Researcher: The target is peptidylprolyl isomerase: MGVEVETISPGDGRTFPKKGQTCVVHYTGMLQNGKKFDSSRDRNKPFRFKTGRQEVIKGFEEGTAQMSLGQRAKLTCTPDVAYGATGHPGVIPPNATLIFDVELLRLE

The starting nanobody is: QLQLVESGGGLVQAGGSMRLSCAASGSIIEYVMGWHRQAPGKQRELVAAIHYDAITYDDSVKGRFTISRDNTKNTVYLQMNSLKVEDTAVYYCARSQGLRPRERYWGQGTQVTVSS

A model of the two together, with the target as the first chain:
Amino acid sequence: MGVEVETISPGDGRTFPKKGQTCVVHYTGMLQNGKKFDSSRDRNKPFRFKTGRQEVIKGFEEGTAQMSLGQRAKLTCTPDVAYGATGHPGVIPPNATLIFDVELLRLE
Amino acid sequence: QLQLVESGGGLVQAGGSMRLSCAASGSIIEYVMGWHRQAPGKQRELVAAIHYDAITYDDSVKGRFTISRDNTKNTVYLQMNSLKVEDTAVYYCARSQGLRPRERYWGQGTQVTVSS
């Protein structure tokens, strides 16, 4: 099942992350019940990660790779592309589907 | 680089109390802060976690342990009451972020020994 990407605001439709590039995003991560577990917006600092390095959960990387520059999207990540049956103790419960509101701000 | 330094551990009689502190070299306010413990021969396990107002406890410590934080001092506390011999372990402070599964920062640990 993996990650589902639903556009909130379109991007340029032509500039997509390439392997090895750094994605600069804002995101808010939520559990299915709407409870926030993480947000770069709360930190008032864009989040940066390099594609192809497994720096973030699989669903987030795969979902962001489908976004074009400037796009804002809702990513729905099933457990198999997130933390699975183990979860992330203290942060994410077992078998959790994660929802991310992601905006792709820049590629570097 | 973020540093987490635990203090407050030591030897205590069963039934006693102890307070652990974890001083961070950077902000803790927006992160999940947690205490984990590792007894000899066992895997490290979660004891308590705090994220803003949300607090989680392992069932074995509910009602006996209290996690808290002072965001102005970048410090997390674990108040441990009614200590039992099975609480004996090295206690580790952790700072976590939900998006980065491999990037959890750990302190060096502080030994808590509960004698009967």
């Amino acid at each position: 099942m993996g990650v589902e990407v639903e556009t909130i605001s379109p991007g340029d439709g032509r500039t997509f992350p390439k392997k090895g590039q750094t994605c600069v995003v804002h995101y808010t991560g939520m559990l299915q019940n709407g409870k926030k577990f993480d947000s770069s917006r709360d930190r008032n600092k864009p989040f940066r990660f390099k594609t192809g390095r497994q720096e973030v959960i699989k669903g987030f990387e795969e979902g962001t790779a489908q976004m074009s520059l400037g796009q804002r999207a809702k990513l729905t990540c099933t457990p198999d592309v997130a933390y699975g049956a183990t979860g992330h103790p203290g942060v994410i419960p077992p078998n959790a589907t994660l929802i991310f509101d992601v905006e792709l701000l820049r590629l570097e | 680089q973020l540093q987490l330094v635990e203090s407050g551990g030591g030897l205590v009689q069963a039934g006693g109390s102890m307070r652990l502190s974890c001083a961070a070299s950077g902000s803790i306010i927006e992160y999940v802060m947690g205490w984990h413990r590792q007894a000899p021969g066992k895997q490290r396990e979660l004891v308590a976690a705090i994220h803003y107002d949300a607090i989680t406890y392992d069932d074995s410590v509910k009602g006996r342990f209290t996690i808290s934080r002072d965001n102005t001092k970048n410090t997390v506390y674990l108040q441990m009451n009614s200590l039992k011999v099975e609480d004996t372990a090295v206690y580790y402070c952790a700072r976590s972020q939900g998006l980065r599964p491999r990037e959890r920062y750990w302190g060096q640990g502080t030994q808590v020994t509960v004698s009967s």

Modeller: The structures and binding effects, however plausible, are computed rather than measured.

Researcher: Without a reliable starting pose, the binder's CDR3 residues S96 and R100 have no assignable contacts. Is complex formation favoured or disfavoured by S96→R/R100→Y?

Modeller: Disfavoured, by prediction. The pose stays uncertain, so contacts cannot explain why. The start remains the running best.

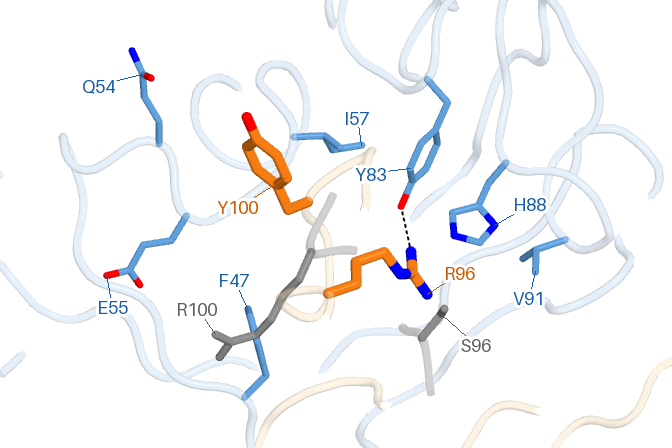
S96→R/R100→Y near target F47, E55 and Y83, with old side chains grey, new ones orange and target residues blue. Only one of the repeated predictions is pictured each time, with dashes for its possible hydrogen bonds; the text counts only contacts that most of the models share.

Researcher: Binder G98, in CDR3, likewise has no known partners. How does G98→V fare against the running best?

Modeller: It is predicted to fare far better and is carried forward. In a now well-defined pose, valine rests against target F37, V91 and I92, and its backbone hydrogen-bonds to Y83. It probably anchors the loop in a hydrophobic patch that glycine cannot fill.

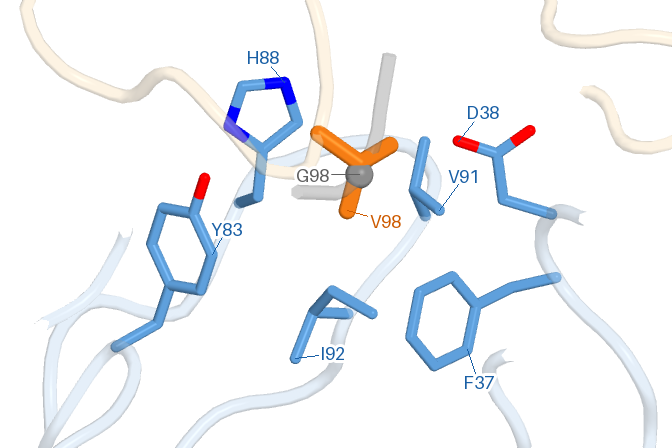
G98→V beside target F37, Y83, V91 and I92.

Researcher: P101 in CDR3 touches target V56, I57 and Y83. If the binder carried P101→L, would binding get stronger?

Modeller: No, it is expected to weaken, so the running best stands. Leucine keeps target V56 and I57 and adds a backbone hydrogen bond with E55, while binder V98 gains target H88 and binder L99 gains target V56. Losing the Y83 contact or proline's rigidity may outweigh those gains in this design.

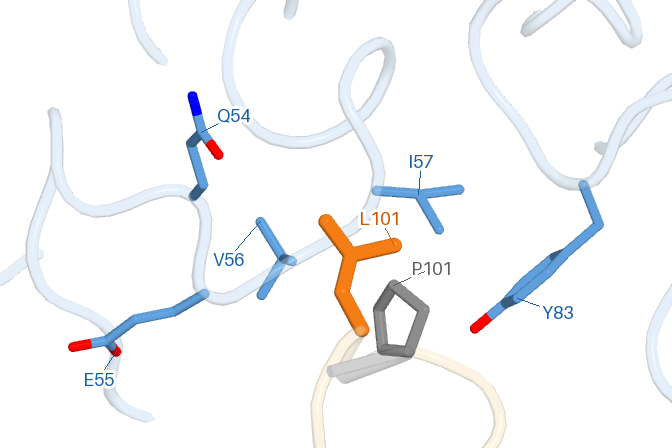
P101→L beside target E55, V56, I57 and Y83.

Researcher: E30 in CDR1 lies against target R43, and binder P101 sits as before. True or false: E30→G/P101→L changes binding very little.

Modeller: False; predicted binding improves greatly, and both mutations are kept. The glycine backbone hydrogen-bonds to target R43, while leucine contacts E55, V56 and I57 and bonds to E55's backbone. Binder Y31 gains target R43, and binder Y52 gains F37 and D38, as binder V32, L46 and T56 lose packing against the target's P89–V91 loop. Since P101→L alone does worse, E30→G appears responsible, perhaps by letting the binder settle differently.

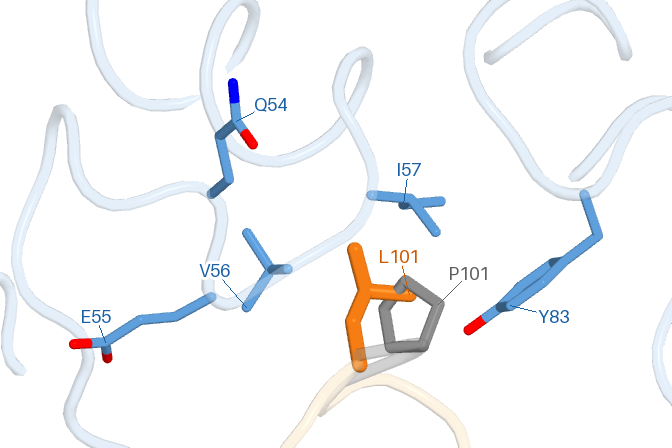
P101→L with target Q54, E55, V56 and I57.

Researcher: Binder G30 has that bond to R43. L99 in CDR3 nestles among target Y27, F47, V56, I57, F60 and F100, its backbone bonded to D38. Is G30→F/L99→H a stronger or weaker binder than the running best?

Modeller: Far weaker in the predictions, with no dependable pose, and it is dropped. Polar histidine may suit that hydrophobic pocket poorly, or phenylalanine may distort CDR1; the effects cannot be separated.

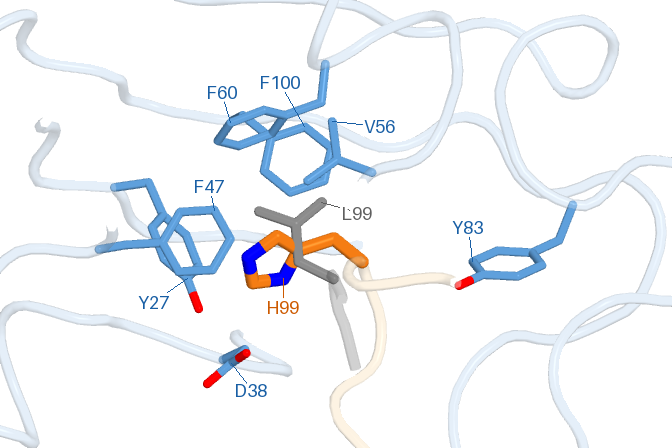
L99→H among target Y27, F47, F60 and F100.

Researcher: Y52 in CDR2 contacts target F37, D38 and D42, hydrogen-bonding to D42 and the S39 backbone. Binder V98 touches target F37, D38, Y83, H88 and V91. Does Y52→R/V98→I favour or disfavour complex formation?

Modeller: It is computed to disfavour it, so neither is kept. Arginine forms a salt bridge with target D42 and bonds to K36's backbone, but sits near that lysine's positive charge. Isoleucine keeps most of valine's contacts, while binder L99 loses its bond to target D38. Repulsion or crowding could each contribute.

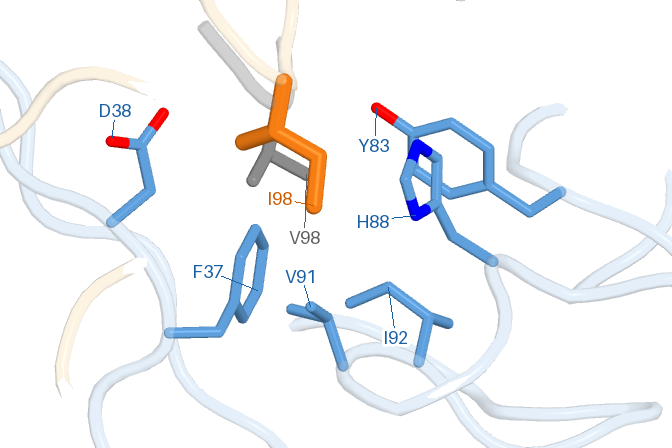
V98→I beside target F37, D38, H88 and V91.

Researcher: Q97 in CDR3 touches target R43 and F47 and hydrogen-bonds to R43. How does Q97→I fare?

Modeller: Better, by prediction, and it joins the running best. Isoleucine touches both residues without the hydrogen bond, suggesting that nonpolar packing against the aromatic ring and arginine's carbon chain matters more here.

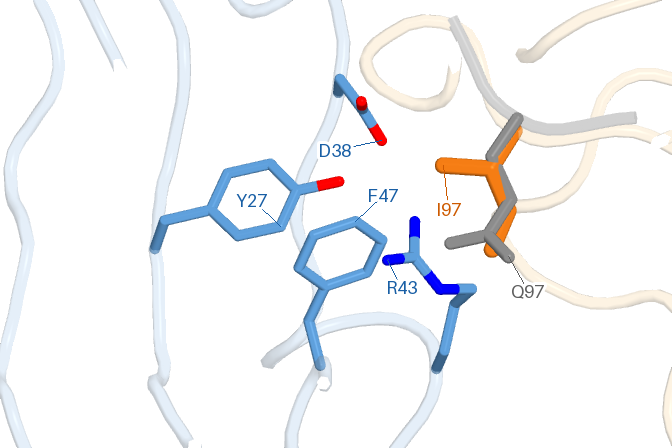
Q97→I beside target R43 and F47.

Researcher: D53 in CDR2 forms a salt bridge with target K35. Would D53→L strengthen binding?

Modeller: No, modelled binding stays about the same, and aspartate remains. Leucine finds no lasting contact, so the bridge seems to add little, as is common for charge pairs exposed to water.

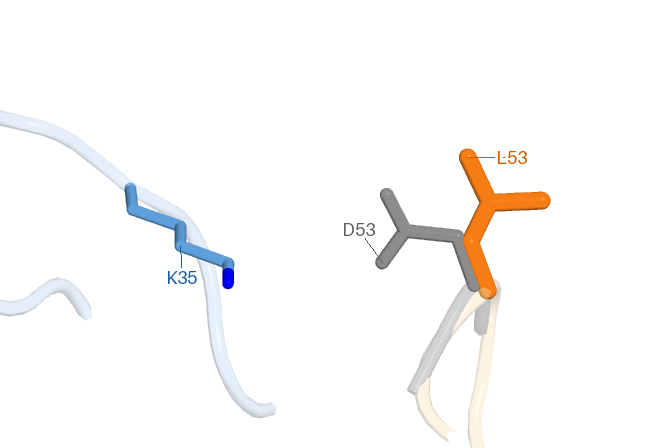
D53→L near target K35.

Researcher: Binder Y52 now lies against target K36, F37, D38 and D42, still bonded to S39 and D42. True or false: Y52→D changes binding very little.

Modeller: False; predicted binding deteriorates sharply, so tyrosine stays. Aspartate loses the packing and hydrogen bonds, and its negative charge probably repels nearby target D42.

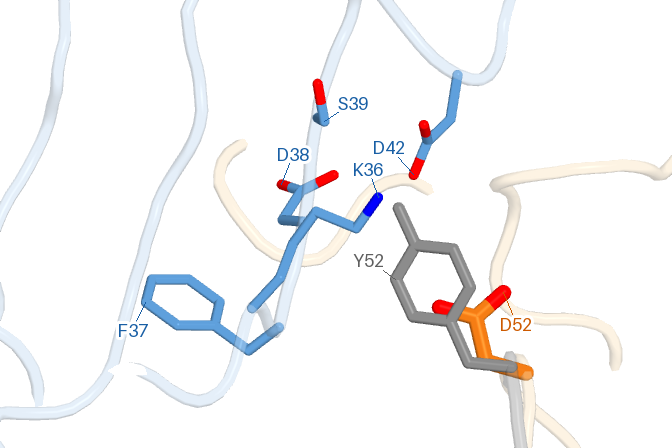
Y52→D beside target F37, S39 and D42.

Researcher: Y31 in CDR1 leans on target R43, while T56 in CDR2 only grazes P89 and G90. Is Y31→D/T56→L stronger or weaker?

Modeller: Much weaker, as modelled, and it is set aside. Aspartate forms a salt bridge with target R43, and leucine has no stable partner. Binder I29 and H51 gain packing on target D42 and F37 respectively, but binder Y52 loses D38 and V98 loses H88. A charge pair may not replace the aromatic ring, though neither mutation is isolated.

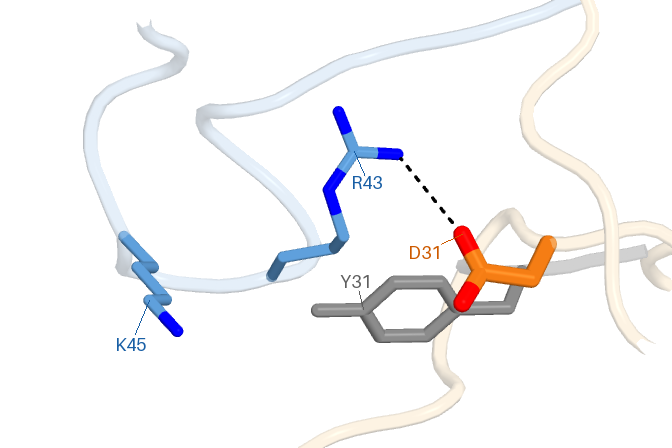
Y31→D near target R43 and K45.

Researcher: With binder T56 just brushing target P89 and G90, is complex formation favoured or disfavoured by T56→Y?

Modeller: Neither; it is predicted to be about unchanged, and threonine stays. Tyrosine reaches target P89, but this contact seems too peripheral to matter.

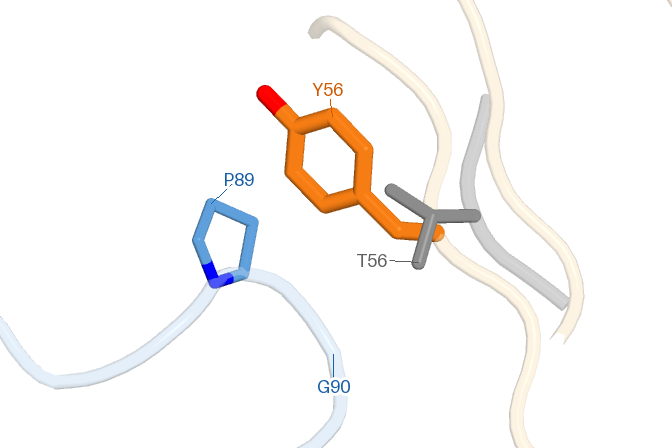
T56→Y beside target P89 and G90.

Researcher: Binder L101 contacts target E55, V56 and I57, with a backbone bond to E55. How does L101→I fare?

Modeller: About equally in the predictions, so leucine remains. Isoleucine keeps that bond and touches target Q54, V56 and I57, while binder R102 gains a hydrogen bond to the target's R53 backbone. Either hydrophobic shape apparently serves.

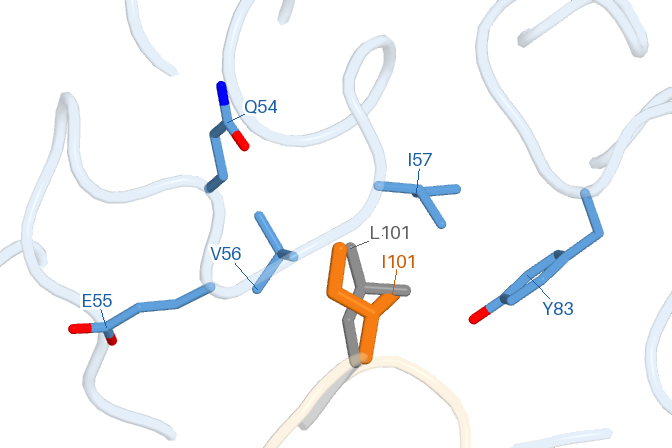
L101→I beside target Q54, E55, V56 and I57.

Researcher: Binder V98 touches target F37, D38, H88 and V91, its backbone bonded to Y83, and binder L101 sits as before. Would V98→L/L101→F make binding stronger?

Modeller: No, it is expected to stay about level, leaving the running best unchanged. Leucine loses only target V91, and phenylalanine keeps the same partners. Both sites seem to accept larger hydrophobic groups, although opposing effects could cancel.

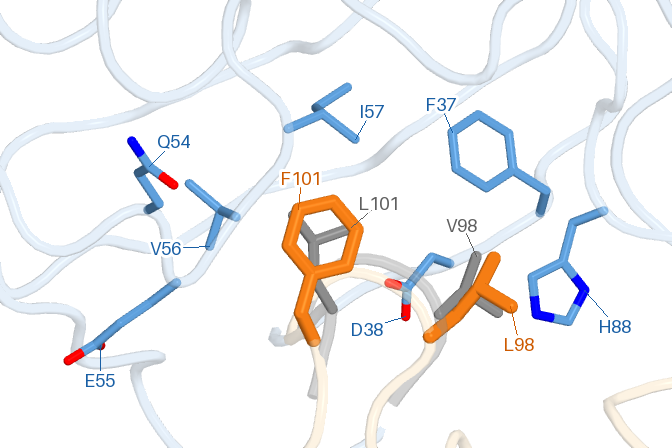
V98→L/L101→F with target F37, H88, E55 and V56.

Researcher: R102 in CDR3 makes only glancing contact with target Q54. True or false: R102→S changes binding very little.

Modeller: True, as computed, and arginine is retained. Serine has no persistent contact, but there is probably little to lose here.

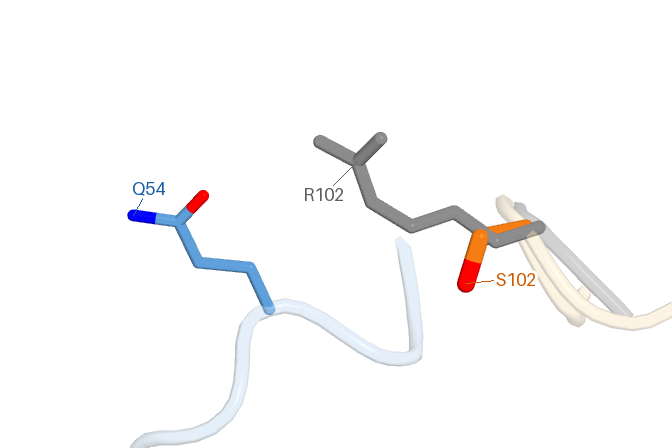
R102→S near target Q54.

Researcher: Binder Y52 packs and hydrogen-bonds along the target's K36–D42 stretch. Is Y52→V stronger or weaker than the running best?

Modeller: Far weaker, by prediction, and it is not kept. Valine makes no steady contact. Since it is uncharged, losing tyrosine's reach and hydrogen bonds appears costly even without repulsion.

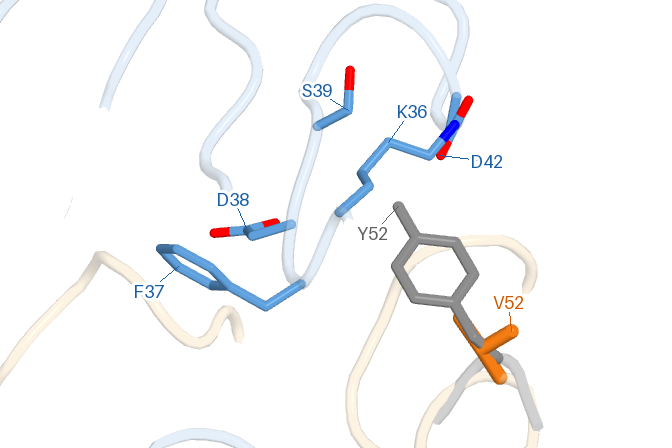
Y52→V beside target K36, F37, S39 and D42.

Researcher: Binder V98 sits against target F37, D38, H88 and V91. Is complex formation favoured or disfavoured by V98→N?

Modeller: Strongly disfavoured in the predictions, so valine stays. Asparagine keeps target D38 and the Y83 bond and adds a hydrogen bond to F37's backbone, but loses packing on F37, H88 and V91. Binder H51 also loses target V91, and binder Y52 loses D38. A polar bond seems poor compensation for hydrophobic packing.

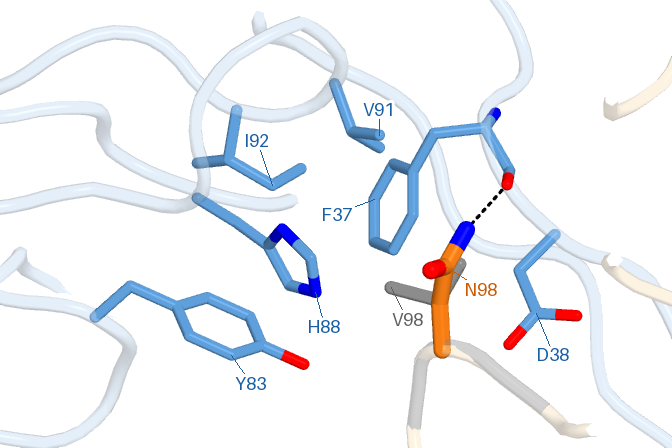
V98→N beside target F37, D38, Y83 and V91.

Researcher: Binder V98 covers that patch, and L99 fills the target's aromatic pocket. How does V98→D/L99→I fare?

Modeller: It is predicted to fare far worse and is discarded. No trustworthy pose emerges. Burying a charge at position 98 is a plausible cause, given the asparagine result, but isoleucine may contribute.

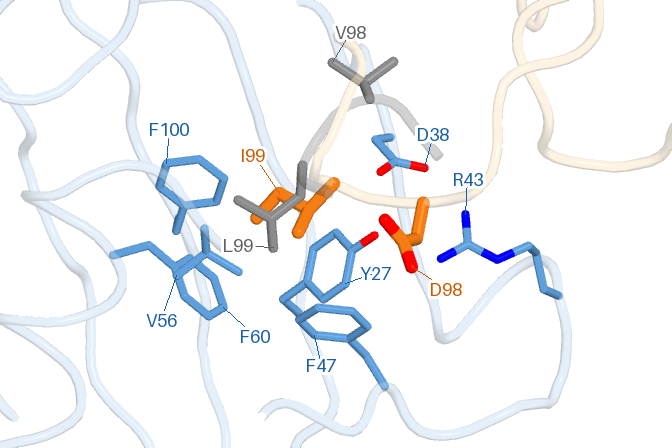
V98→D/L99→I near target Y27, D38, F47 and F60.

Researcher: Next to pocket-filling L99, binder R100 touches target F47, bonds to R48's backbone and forms a salt bridge with E55. Would L99→I/R100→F strengthen binding?

Modeller: No, modelled binding weakens, and the running best stands. Isoleucine keeps the aromatic contacts and bonds to target I57's backbone, but loses the D38 bond and packing on V56 and I57. Phenylalanine touches target F47 and E55 without arginine's polar bonds, and binder V98 loses target H88. Either poorer pocket fit or the missing polar bonds could explain it.

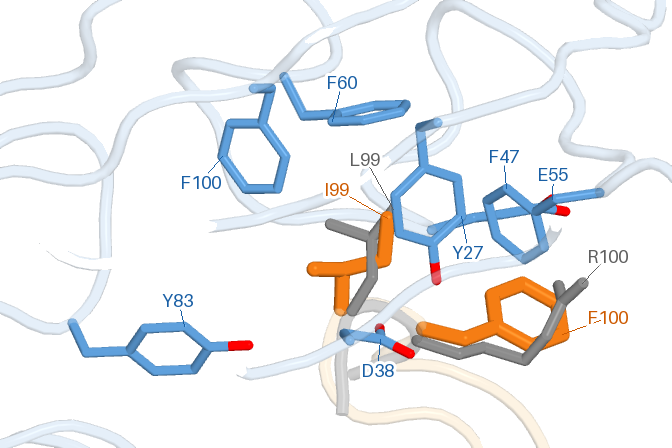
L99→I/R100→F among target Y27, F47, E55 and F60.

Researcher: Which design is best overall?

Modeller: The one carrying E30→G/Q97→I/G98→V/P101→L, predicted to bind far better than the start: QLQLVESGGGLVQAGGSMRLSCAASGSIIGYVMGWHRQAPGKQRELVAAIHYDAITYDDSVKGRFTISRDNTKNTVYLQMNSLKVEDTAVYYCARSIVLRLRERYWGQGTQVTVSS

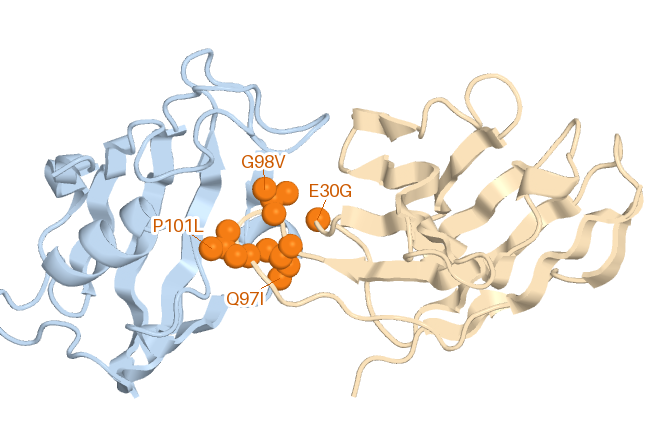
The final complex, with the target pale blue, the binder pale orange and side chains that differ from the start as orange spheres.

Researcher: What does this target want from a binder?

Modeller: The predictions favour a largely hydrophobic CDR3 held by backbone hydrogen bonds: I97 against target R43 and F47, V98 on the F37 and V91 patch, L99 in the aromatic pocket, and a nonpolar residue at 101 against V56 and I57. Binder R100 adds a salt bridge to target E55.

Elsewhere in the binder, they favour glycine at 30, tyrosine at 52 for both packing and hydrogen bonds, and possibly tyrosine at 31. Positions 53, 56 and 102 look more tolerant. They argue against glycine or polar residues at 98 and short or acidic ones at 52. Changing L99 or R100 also looks risky, though that rests only on paired mutations.